User: A histidine on a loop of my target, bacterial 2,3-bisphosphoglycerate-dependent phosphoglycerate mutase, nestles against the framework of a nanobody. What makes a better binder at this site?

The target is MAKLVLVRHGKSEWNKQNRFTGWVDVDLAPEGIEEAKKAGQKLKEAGFCFDICFSSYLKRAIKTGIIILEELDLLFIDHLKDWRFNERHYGALTGLNKDEVKAEVGEEKFLLYRRSYDVPPPPLSEDDKRHPRFDPHYKNFPVELLPNTESLKDNQIRAMAAFHERVAPLLVEGKDVLITAHGNTIRGMVKELDGISDEDIPKFEIATGIPRVYEFDEALHIKNVYNID

The starting nanobody is EVQLVESGGGLVQAGESLRLSCAASGSVDELHHVGWYRQPPGKQREGVAAIFSDDYRTYAESVKGRFAISKANAKNTVYLQMNSLRPEDTAVYYCKVILNGKDYWGQGTQVTVSS

Structure prediction before any mutation:
Amino acid sequence: MAKLVLVRHGKSEWNKQNRFTGWVDVDLAPEGIEEAKKAGQKLKEAGFCFDICFSSYLKRAIKTGIIILEELDLLFIDHLKDWRFNERHYGALTGLNKDEVKAEVGEEKFLLYRRSYDVPPPPLSEDDKRHPRFDPHYKNFPVELLPNTESLKDNQIRAMAAFHERVAPLLVEGKDVLITAHGNTIRGMVKELDGISDEDIPKFEIATGIPRVYEFDEALHIKNVYNID
Amino acid sequence: EVQLVESGGGLVQAGESLRLSCAASGSVDELHHVGWYRQPPGKQREGVAAIFSDDYRTYAESVKGRFAISKANAKNTVYLQMNSLRPEDTAVYYCKVILNGKDYWGQGTQVTVSS
């Protein structure tokens, strides 16, 4: 029996400003730090102990992981970063205010970009300074691997690839794993794990700082799913 | 309103093969996380194999190399190919799917392996 715990990072500075964040490396707001501490305290009270932690490449997720591990007195365990757990890339919407984008493109198109499973935002041009090719985090990456936009489906595909390659073998070995990541990344993973349809996934909410637990047997059958609230 | 029906069980000799099927019907678009379980006589139900929507597959150690899980999405059907059967594989075999966070189980199909 192995446990997987998914935690969406605490509130970020751009969550407070109502901006599309994606792959921009925005830090936790003070409220987000408190959310991460509370998540760690809830996990401690529930008796959780992790063998390994994964985070995205983004500091808001990494710091949420560090804060949780500190609350659990587990700073000594391996804490691996994987870009495939990054938030959904918002393409040309990156950095823009959500209310302003809604006013410009209209509600129907805004909902498609925000909520649909397989419709990505408009892509960045190759010259756009927001493109990940200009970001030092990804300087050693082949440029063809770097997105210029992503649907939720695109995000899910890379997140589940990372899960199957790096996390699933650990769960099969009976190891308990913490993943700190992002709203869309976790929605994509939950869509696969919980069998949520394309039509229903837009309604599925991932709250910041609320741990979601999956209990697996050694054949990766899901035995139990619950939140620690 | 999802129903799962297992079939393909039966009585076989040790070393023989069987292929189980699990057909899903009702309000089902796509099978995501699908598993085969078994319940040996007088024992708890245990996981046997699982398959994800992207064809990632896992197996319990006791069946690894002998059993193969697969699916046919167009038919909403999952299969379990069981080769080199042993008397200890005797059990009622169940399929389970998770749809919108809810578990759906089949009624089970009996597999009996005689020595």
């Amino acid at each position: 029996m192995a446990k997987l715990v998914l935690v969406r990072h605490g509130k970020s500075e751009w969550n407070k400003q109502n901006r599309f964040t994606g792959w921009v490396d925005v830090d936790l707001a003070p409220e987000g730090i408190e959310e991460a501490k509370k998540a760690g305290q809830k996990l401690k009270e529930a008796g959780f102990c992790f063998d390994i932690c994964f985070s995205s490449y983004l500091k808001r997720a990494i710091k949420t992981g560090i804060i949780i591990l500190e609350e659990l007195d587990l700073l000594f365990i391996d804490h691996l970063k994987d870009w495939r757990f990054n938030e959904r890339h918002y393409g040309a919407l990156t950095g823009l205010n959500k209310d302003e984008v809604k006013a410009e493109v209209g509600e129907e198109k805004f909902l498609l970009y925000r909520r649909s499973y397989d419709v990505p935002p408009p892509p960045l041009s190759e010259d756009d300074k927001r493109h990940p090719r200009f970001d030092p985090h990804y300087k050693n990456f082949p440029v063809e691997l770097l997105p210029n936009t992503e649907s939720l489906k695109d995000n899910q595909i890379r997140a589940m690839a990372a899960f199957h390659e790096r996390v699933a073998p650990l769960l099969v070995e009976g190891k308990d794993v913490l993943i700190t990541a992002h709203g869309n990344t976790i929605r994509g993973m939950v869509k696969e794990l919980d069998g949520i349809s394309d039509e229903d996934i837009p309604k599925f909410e991932i709250a910041t700082g609320i741990p979601r637990v999956y209990e697996f047997d050694e054949a990766l059958h899901i035995k139990n799913v619950y939140n620690i609230d | 309103e999802v129903q799962l029906v297992e079939s393909g069980g039966g009585l076989v000799q040790a070393g023989e093969s069987l292929r189980l099927s699990c057909a899903a019907s009702g309000s089902v678009d796509e099978l995501h996380h699908v598993g085969w379980y078994r319940q040996p006589p007088g024992k708890q139900r245990e996981g046997v194999a699982a398959i994800f929507s992207d064809d990632y597959r896992t197996y319990a150690e006791s069946v690894k190399g002998r059993f193969a899980i697969s699916k046919a999405n167009a038919k909403n059907t999952v299969y379990l190919q069981m080769n080199s059967l042993r008397p200890e594989d005797t059990a009622v075999y169940y399929c389970k799917v998770i749809l919108n966070g809810k578990d759906y189980w089949g009624q089970g199909t009996q597999v009996t392996v005689s020595s």

Reply: That is target His221, numbering each chain sequentially rather than by an antibody scheme. It hydrogen-bonds to the backbone of binder Trp36 and Ala49, while the three binding loops, CDR1 to CDR3, meet nearby helices and loops. All structures and binding effects here come from calculation, not experiment.

User: What does Asp55Gly in CDR2 do?

Reply: Predicted affinity stays about level, so the starting design remains the incumbent. Neither aspartate nor glycine makes a lasting contact with the target, which probably leaves little to gain or lose.

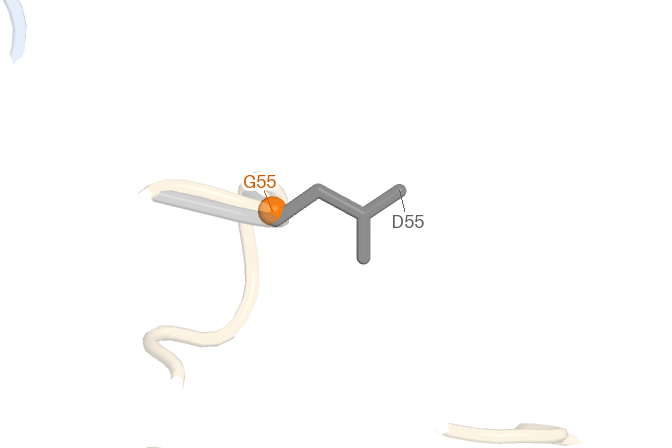
Asp55Gly, with no target residue near enough to draw; close-ups show old side chains in gray, new ones in orange and target residues in blue. In every panel, a dashed line is a polar contact in that particular model; the discussion ignores those that don't recur across predictions.

User: And Tyr56Ile, next door?

Reply: It is expected to reduce affinity sharply and is dropped. The tyrosine lies against target His164 and Ala168, whereas the isoleucine variant cannot be placed reliably. A broad ring may cover this helical surface better than a shorter, branched side chain.

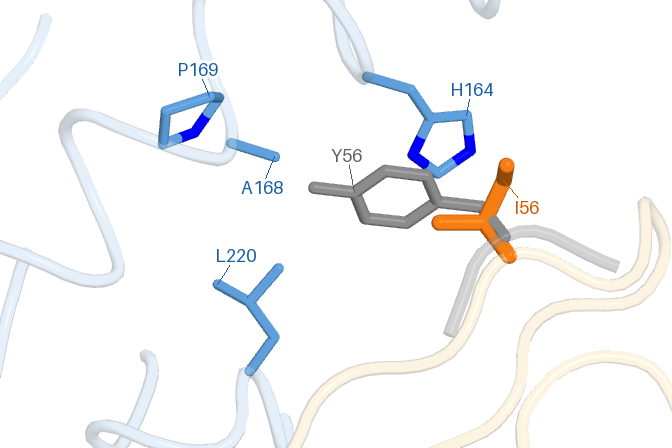
Tyr56Ile beside target His164, Ala168, Pro169 and Leu220.

User: How does Ile98Leu in CDR3 fare?

Reply: It comes out behind in the prediction, so isoleucine stays. Isoleucine touches target Asp194 and Ile222, but leucine keeps only Asp194. Moving the branch point seems to cost a nonpolar contact, and a new hydrogen bond from binder Tyr37 to target His221 does not make up for it.

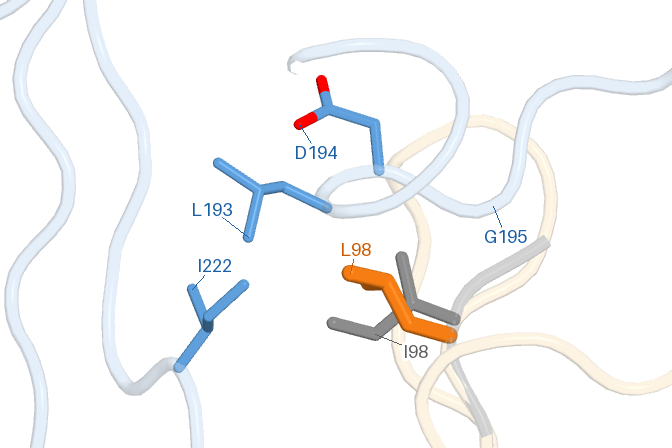
Ile98Leu among target Leu193, Asp194, Gly195 and Ile222.

User: What about Asp29Gly in CDR1?

Reply: By the model, binding is about as likely as before, and the swap is not kept. The aspartate sits near another negative charge, target Glu199, while glycine makes no consistent contact. Relieving that possible repulsion brings no evident benefit.

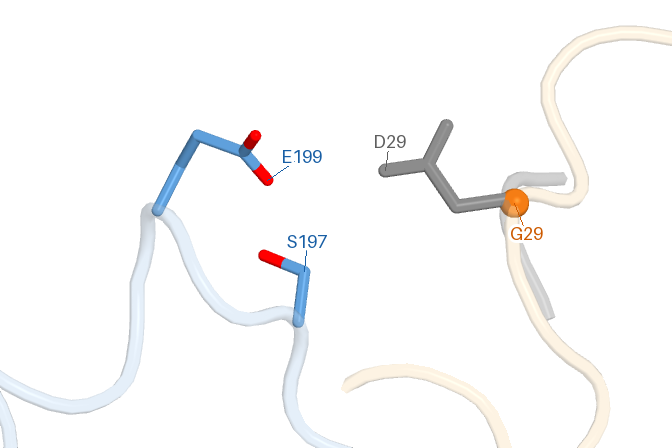
Asp29Gly near target Ser197 and Glu199.

User: What happens with Asp54Glu in CDR2?

Reply: The variant is far less likely to bind, by the model, and is set aside. Aspartate hydrogen-bonds to target His164; with glutamate, the binder's position becomes uncertain. Since the charge is the same, the extra methylene is the likely problem, perhaps pushing the carboxylate beyond its partner.

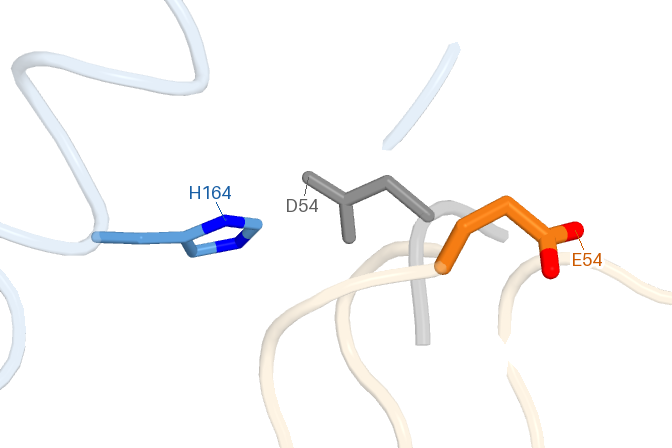
Asp54Glu, overlaid on the earlier design's pose, with target His164.

User: And Gly35Ser, at the end of CDR1?

Reply: This swap is expected to reduce affinity, so glycine stays. Glycine only grazes target His221, while serine presses against it. More contact need not help: the added side chain may crowd the space where the histidine reaches the binder's backbone.

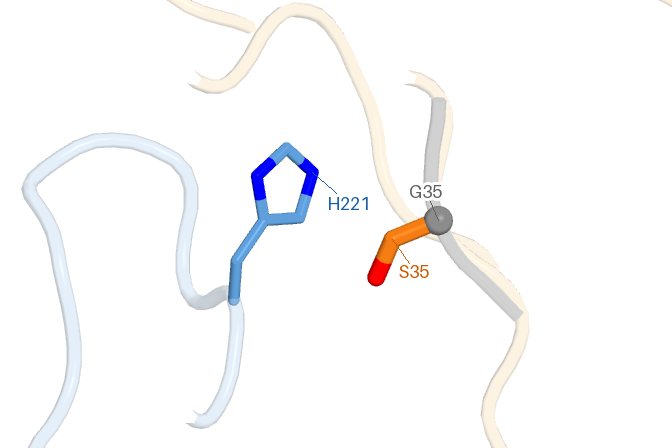
Gly35Ser beside target His221.

User: What does Ile98Arg do in CDR3?

Reply: It is expected to enhance affinity, and this design becomes the incumbent. Arginine preserves isoleucine's contacts with target Asp194 and Ile222 and adds a salt bridge to Asp194. Its long stem apparently supplies the packing while its positive tip pairs with the acid, outweighing a lost hydrogen bond between binder Asn100 and target Asp200.

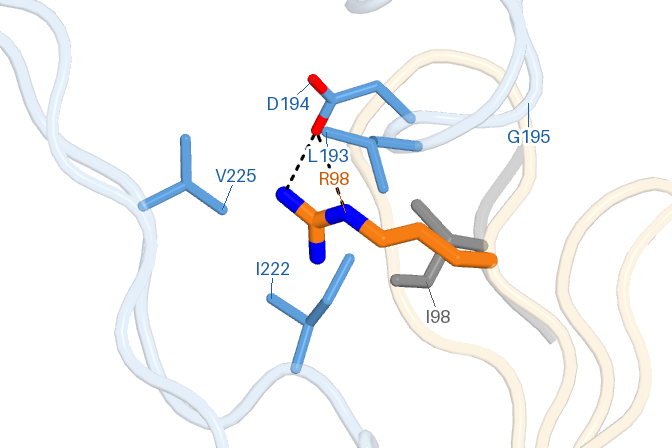
Ile98Arg among target Leu193, Asp194, Gly195, Ile222 and Val225.

User: From there, what about Arg98His?

Reply: It falls far behind in the prediction, and arginine stays. Where arginine offers packing and a salt bridge, the histidine variant has no dependable binding arrangement. Shorter and mostly uncharged, histidine probably cannot pair with target Asp194 in the same way, and its ring may also fit poorly where isoleucine is tolerated.

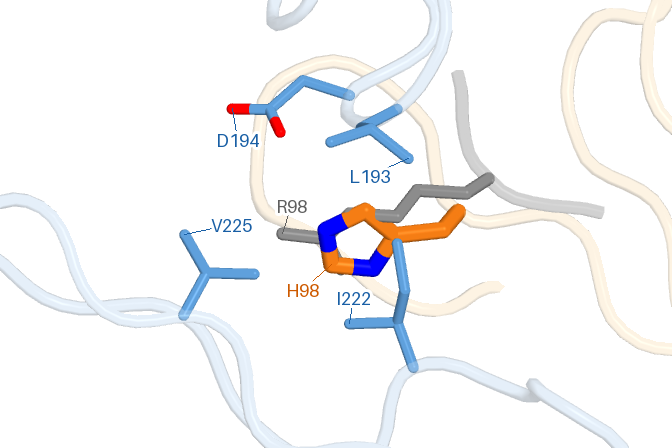
Arg98His with target Leu193, Asp194, Ile222 and Val225.

User: How does a round with Asp103Asn in CDR3 turn out?

Reply: The prediction is essentially a tie, so the incumbent stands. Aspartate just brushes target Ile222, whereas asparagine, whose amide can donate a hydrogen bond, makes one to that residue's backbone. Binder Tyr37 also gains one to target Asp217, yet these additions yield no clear advantage.

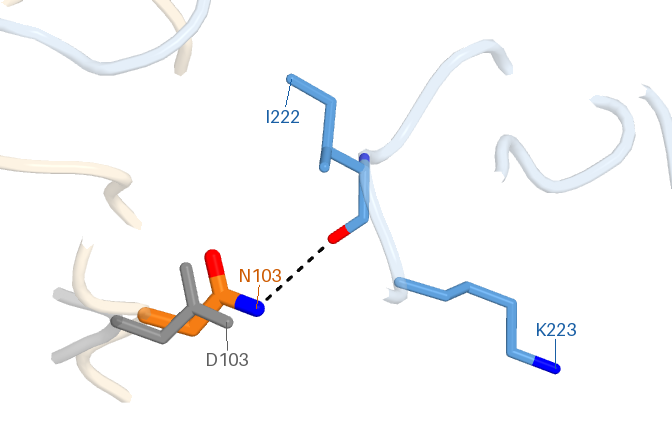
Asp103Asn near target Ile222 and Lys223.

User: And Asp103Met?

Reply: Methionine makes binding less likely, by the model, and is not adopted. Like aspartate, it only skims target Ile222, but binder Arg98 now lies near the similarly positive target Arg212. That repulsion may contribute. Loss of the negative charge alone is an unlikely explanation, because asparagine is tolerated.

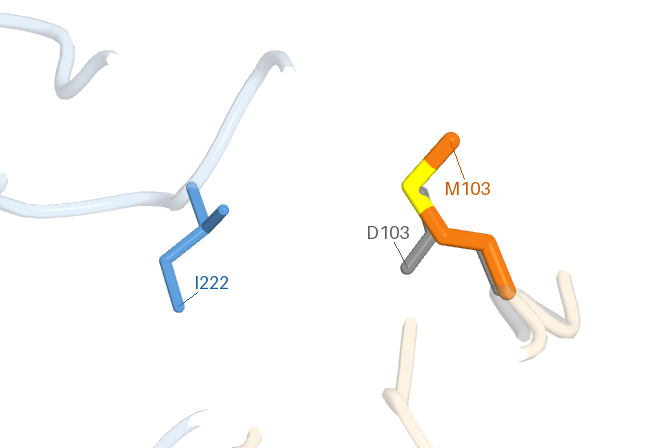
Asp103Met beside target Ile222.

User: What about His32Asn/Asp54Asn/Tyr56Thr, across CDR1 and CDR2?

Reply: Together they are expected to reduce affinity greatly, and none is kept. Binder position 32 goes from resting on target Gly195 to faint contact with Lys191, Glu192 and Gly195. Position 54 loses its hydrogen bond to target His164, and position 56 keeps His164 but loses Ala168. Binder His33 also slips off target His221. The interface seems to loosen broadly, though no single swap can be blamed.

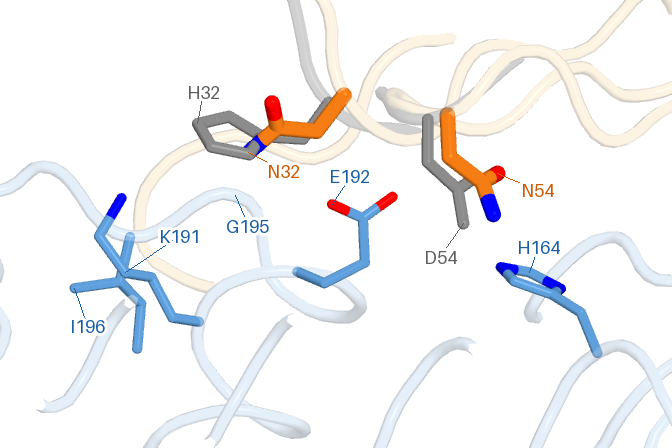
His32Asn and Asp54Asn with target His164, Lys191, Glu192, Gly195 and Ile196.

User: How does Glu30Arg in CDR1 compare?

Reply: It comes out ahead in the prediction and joins Arg98 in the incumbent. Glutamate has no regular partner, while arginine forms a salt bridge with target Asp198, and binder Asp29 now leans on target Ser197. Reversing the charge plausibly suits this acidic loop, although it leaves like charges close together: Arg30 with target Lys191, and Asp29 with target Asp198.

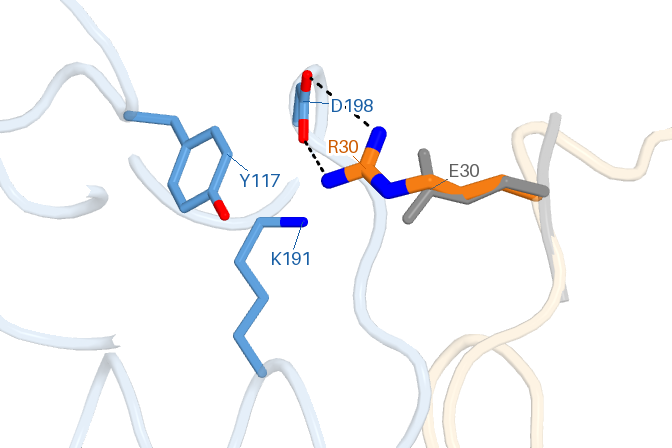
Glu30Arg near target Tyr117, Lys191 and Asp198.

User: What comes of Thr58Gly/Leu99Asn/Asp103Asn, in CDR2 and CDR3?

Reply: The model makes this variant more likely to bind, and all three swaps enter the incumbent. Glycine gives up threonine's hydrogen bond to the backbone of target Ala219 and most of its contact with Ala219 and Leu220. Position 99 stays at the fringe of target Asp194 and Gly195, and position 103 has no persistent contact before or after this round.

Elsewhere, binder Ala50 gains contact with target His221, binder Tyr56 reaches target Leu220, and the backbone of binder Glu61 hydrogen-bonds to target Glu218. Glycine might let this face settle closer, but the credit belongs to the combination.

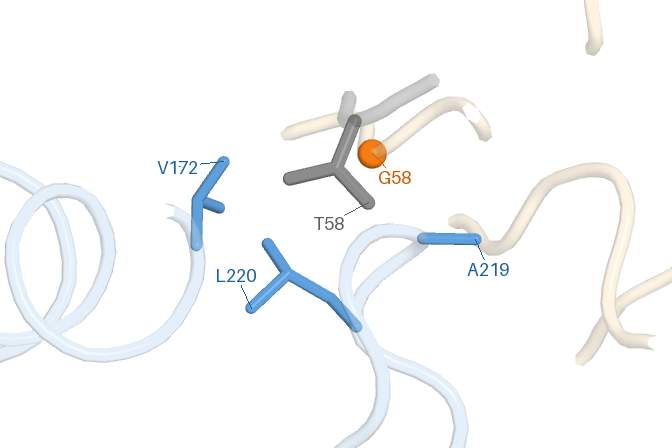
Thr58Gly with target Val172, Ala219 and Leu220.

User: And Ser53Tyr/Tyr56Phe/Tyr59Gly, all in CDR2?

Reply: That set lands far behind in the prediction and is discarded. In the incumbent, Ser53 hydrogen-bonds to target Glu192 through both backbone and side chain, Tyr56 covers target His164, Ala168 and Leu220, and Tyr59 lightly meets target Glu218 and Ala219. The variant has no trustworthy placement. Added bulk at 53, the missing hydroxyl at 56 or a looser backbone at 59 could each contribute.

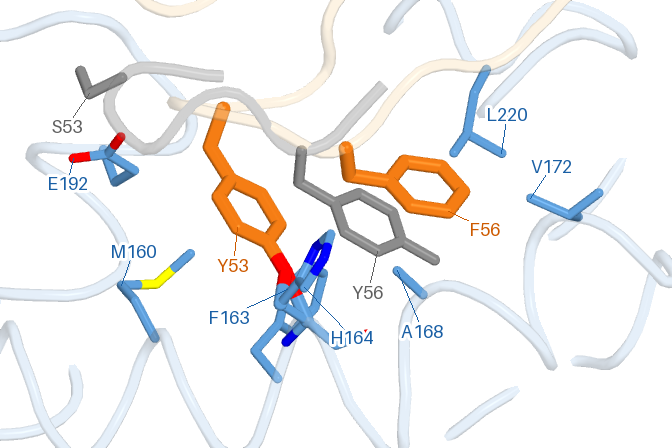
Tyr56Phe and Ser53Tyr with target residues including His164, Ala168, Glu192 and Leu220.

User: What about Asp29Gln/His33Phe/Tyr56Ser, in CDR1 and CDR2?

Reply: A large drop in affinity is expected, leaving the incumbent unchanged. Before the swaps, Asp29 touches target Ser197 near Asp198, and His33 hydrogen-bonds to the backbone of target Leu220 while lying against His221 and Ile222. Phenylalanine cannot make that bond, and serine is probably too small to replace Tyr56 over target His164, Ala168 and Leu220. These remain inferences, since the swaps come together and the new contacts cannot be modelled with confidence.

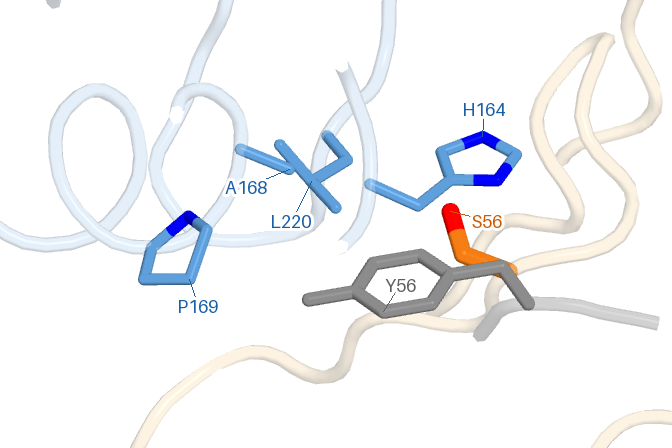
Tyr56Ser, overlaid on the earlier design's pose, with target His164, Ala168, Pro169 and Leu220.

User: Which design is best overall?

Reply: The one carrying Glu30Arg/Thr58Gly/Ile98Arg/Leu99Asn/Asp103Asn. It comes out far ahead of the start in the prediction, with a confidently modelled interface.

Its sequence is EVQLVESGGGLVQAGESLRLSCAASGSVDRLHHVGWYRQPPGKQREGVAAIFSDDYRGYAESVKGRFAISKANAKNTVYLQMNSLRPEDTAVYYCKVRNNGKNYWGQGTQVTVSS

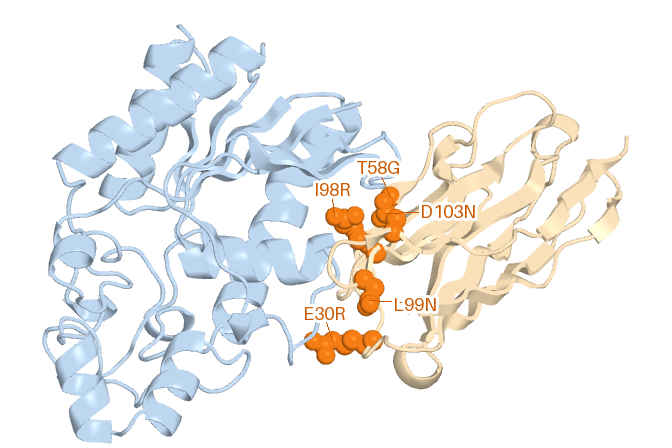
The final complex, with the target pale blue, the binder pale orange and side chains that differ from the start as orange spheres.

User: So what does this target want from a binder?

Reply: The predictions favor arginine at binder positions 98 and 30, pairing with target Asp194 and Asp198. At the helix bearing target His164, they favor a short acid at 54 and tyrosine at 56. Around target His221, they favor glycine at 35, apparently for the room it leaves. Glycine at 58 with asparagines at 99 and 103 is supported only as a set.

Other binder residues carry the modelled interface without being tested singly. Aromatic Phe52 spans target Met160, Phe163, His164, Glu192 and Leu220, and Ser53 bonds to target Glu192. His33, Lys96, Asn100 and Gly101 hydrogen-bond to the target's backbone.

The predictions argue against leucine or histidine at 98, methionine at 103, isoleucine at 56, and even the small additions of serine at 35 or glutamate at 54.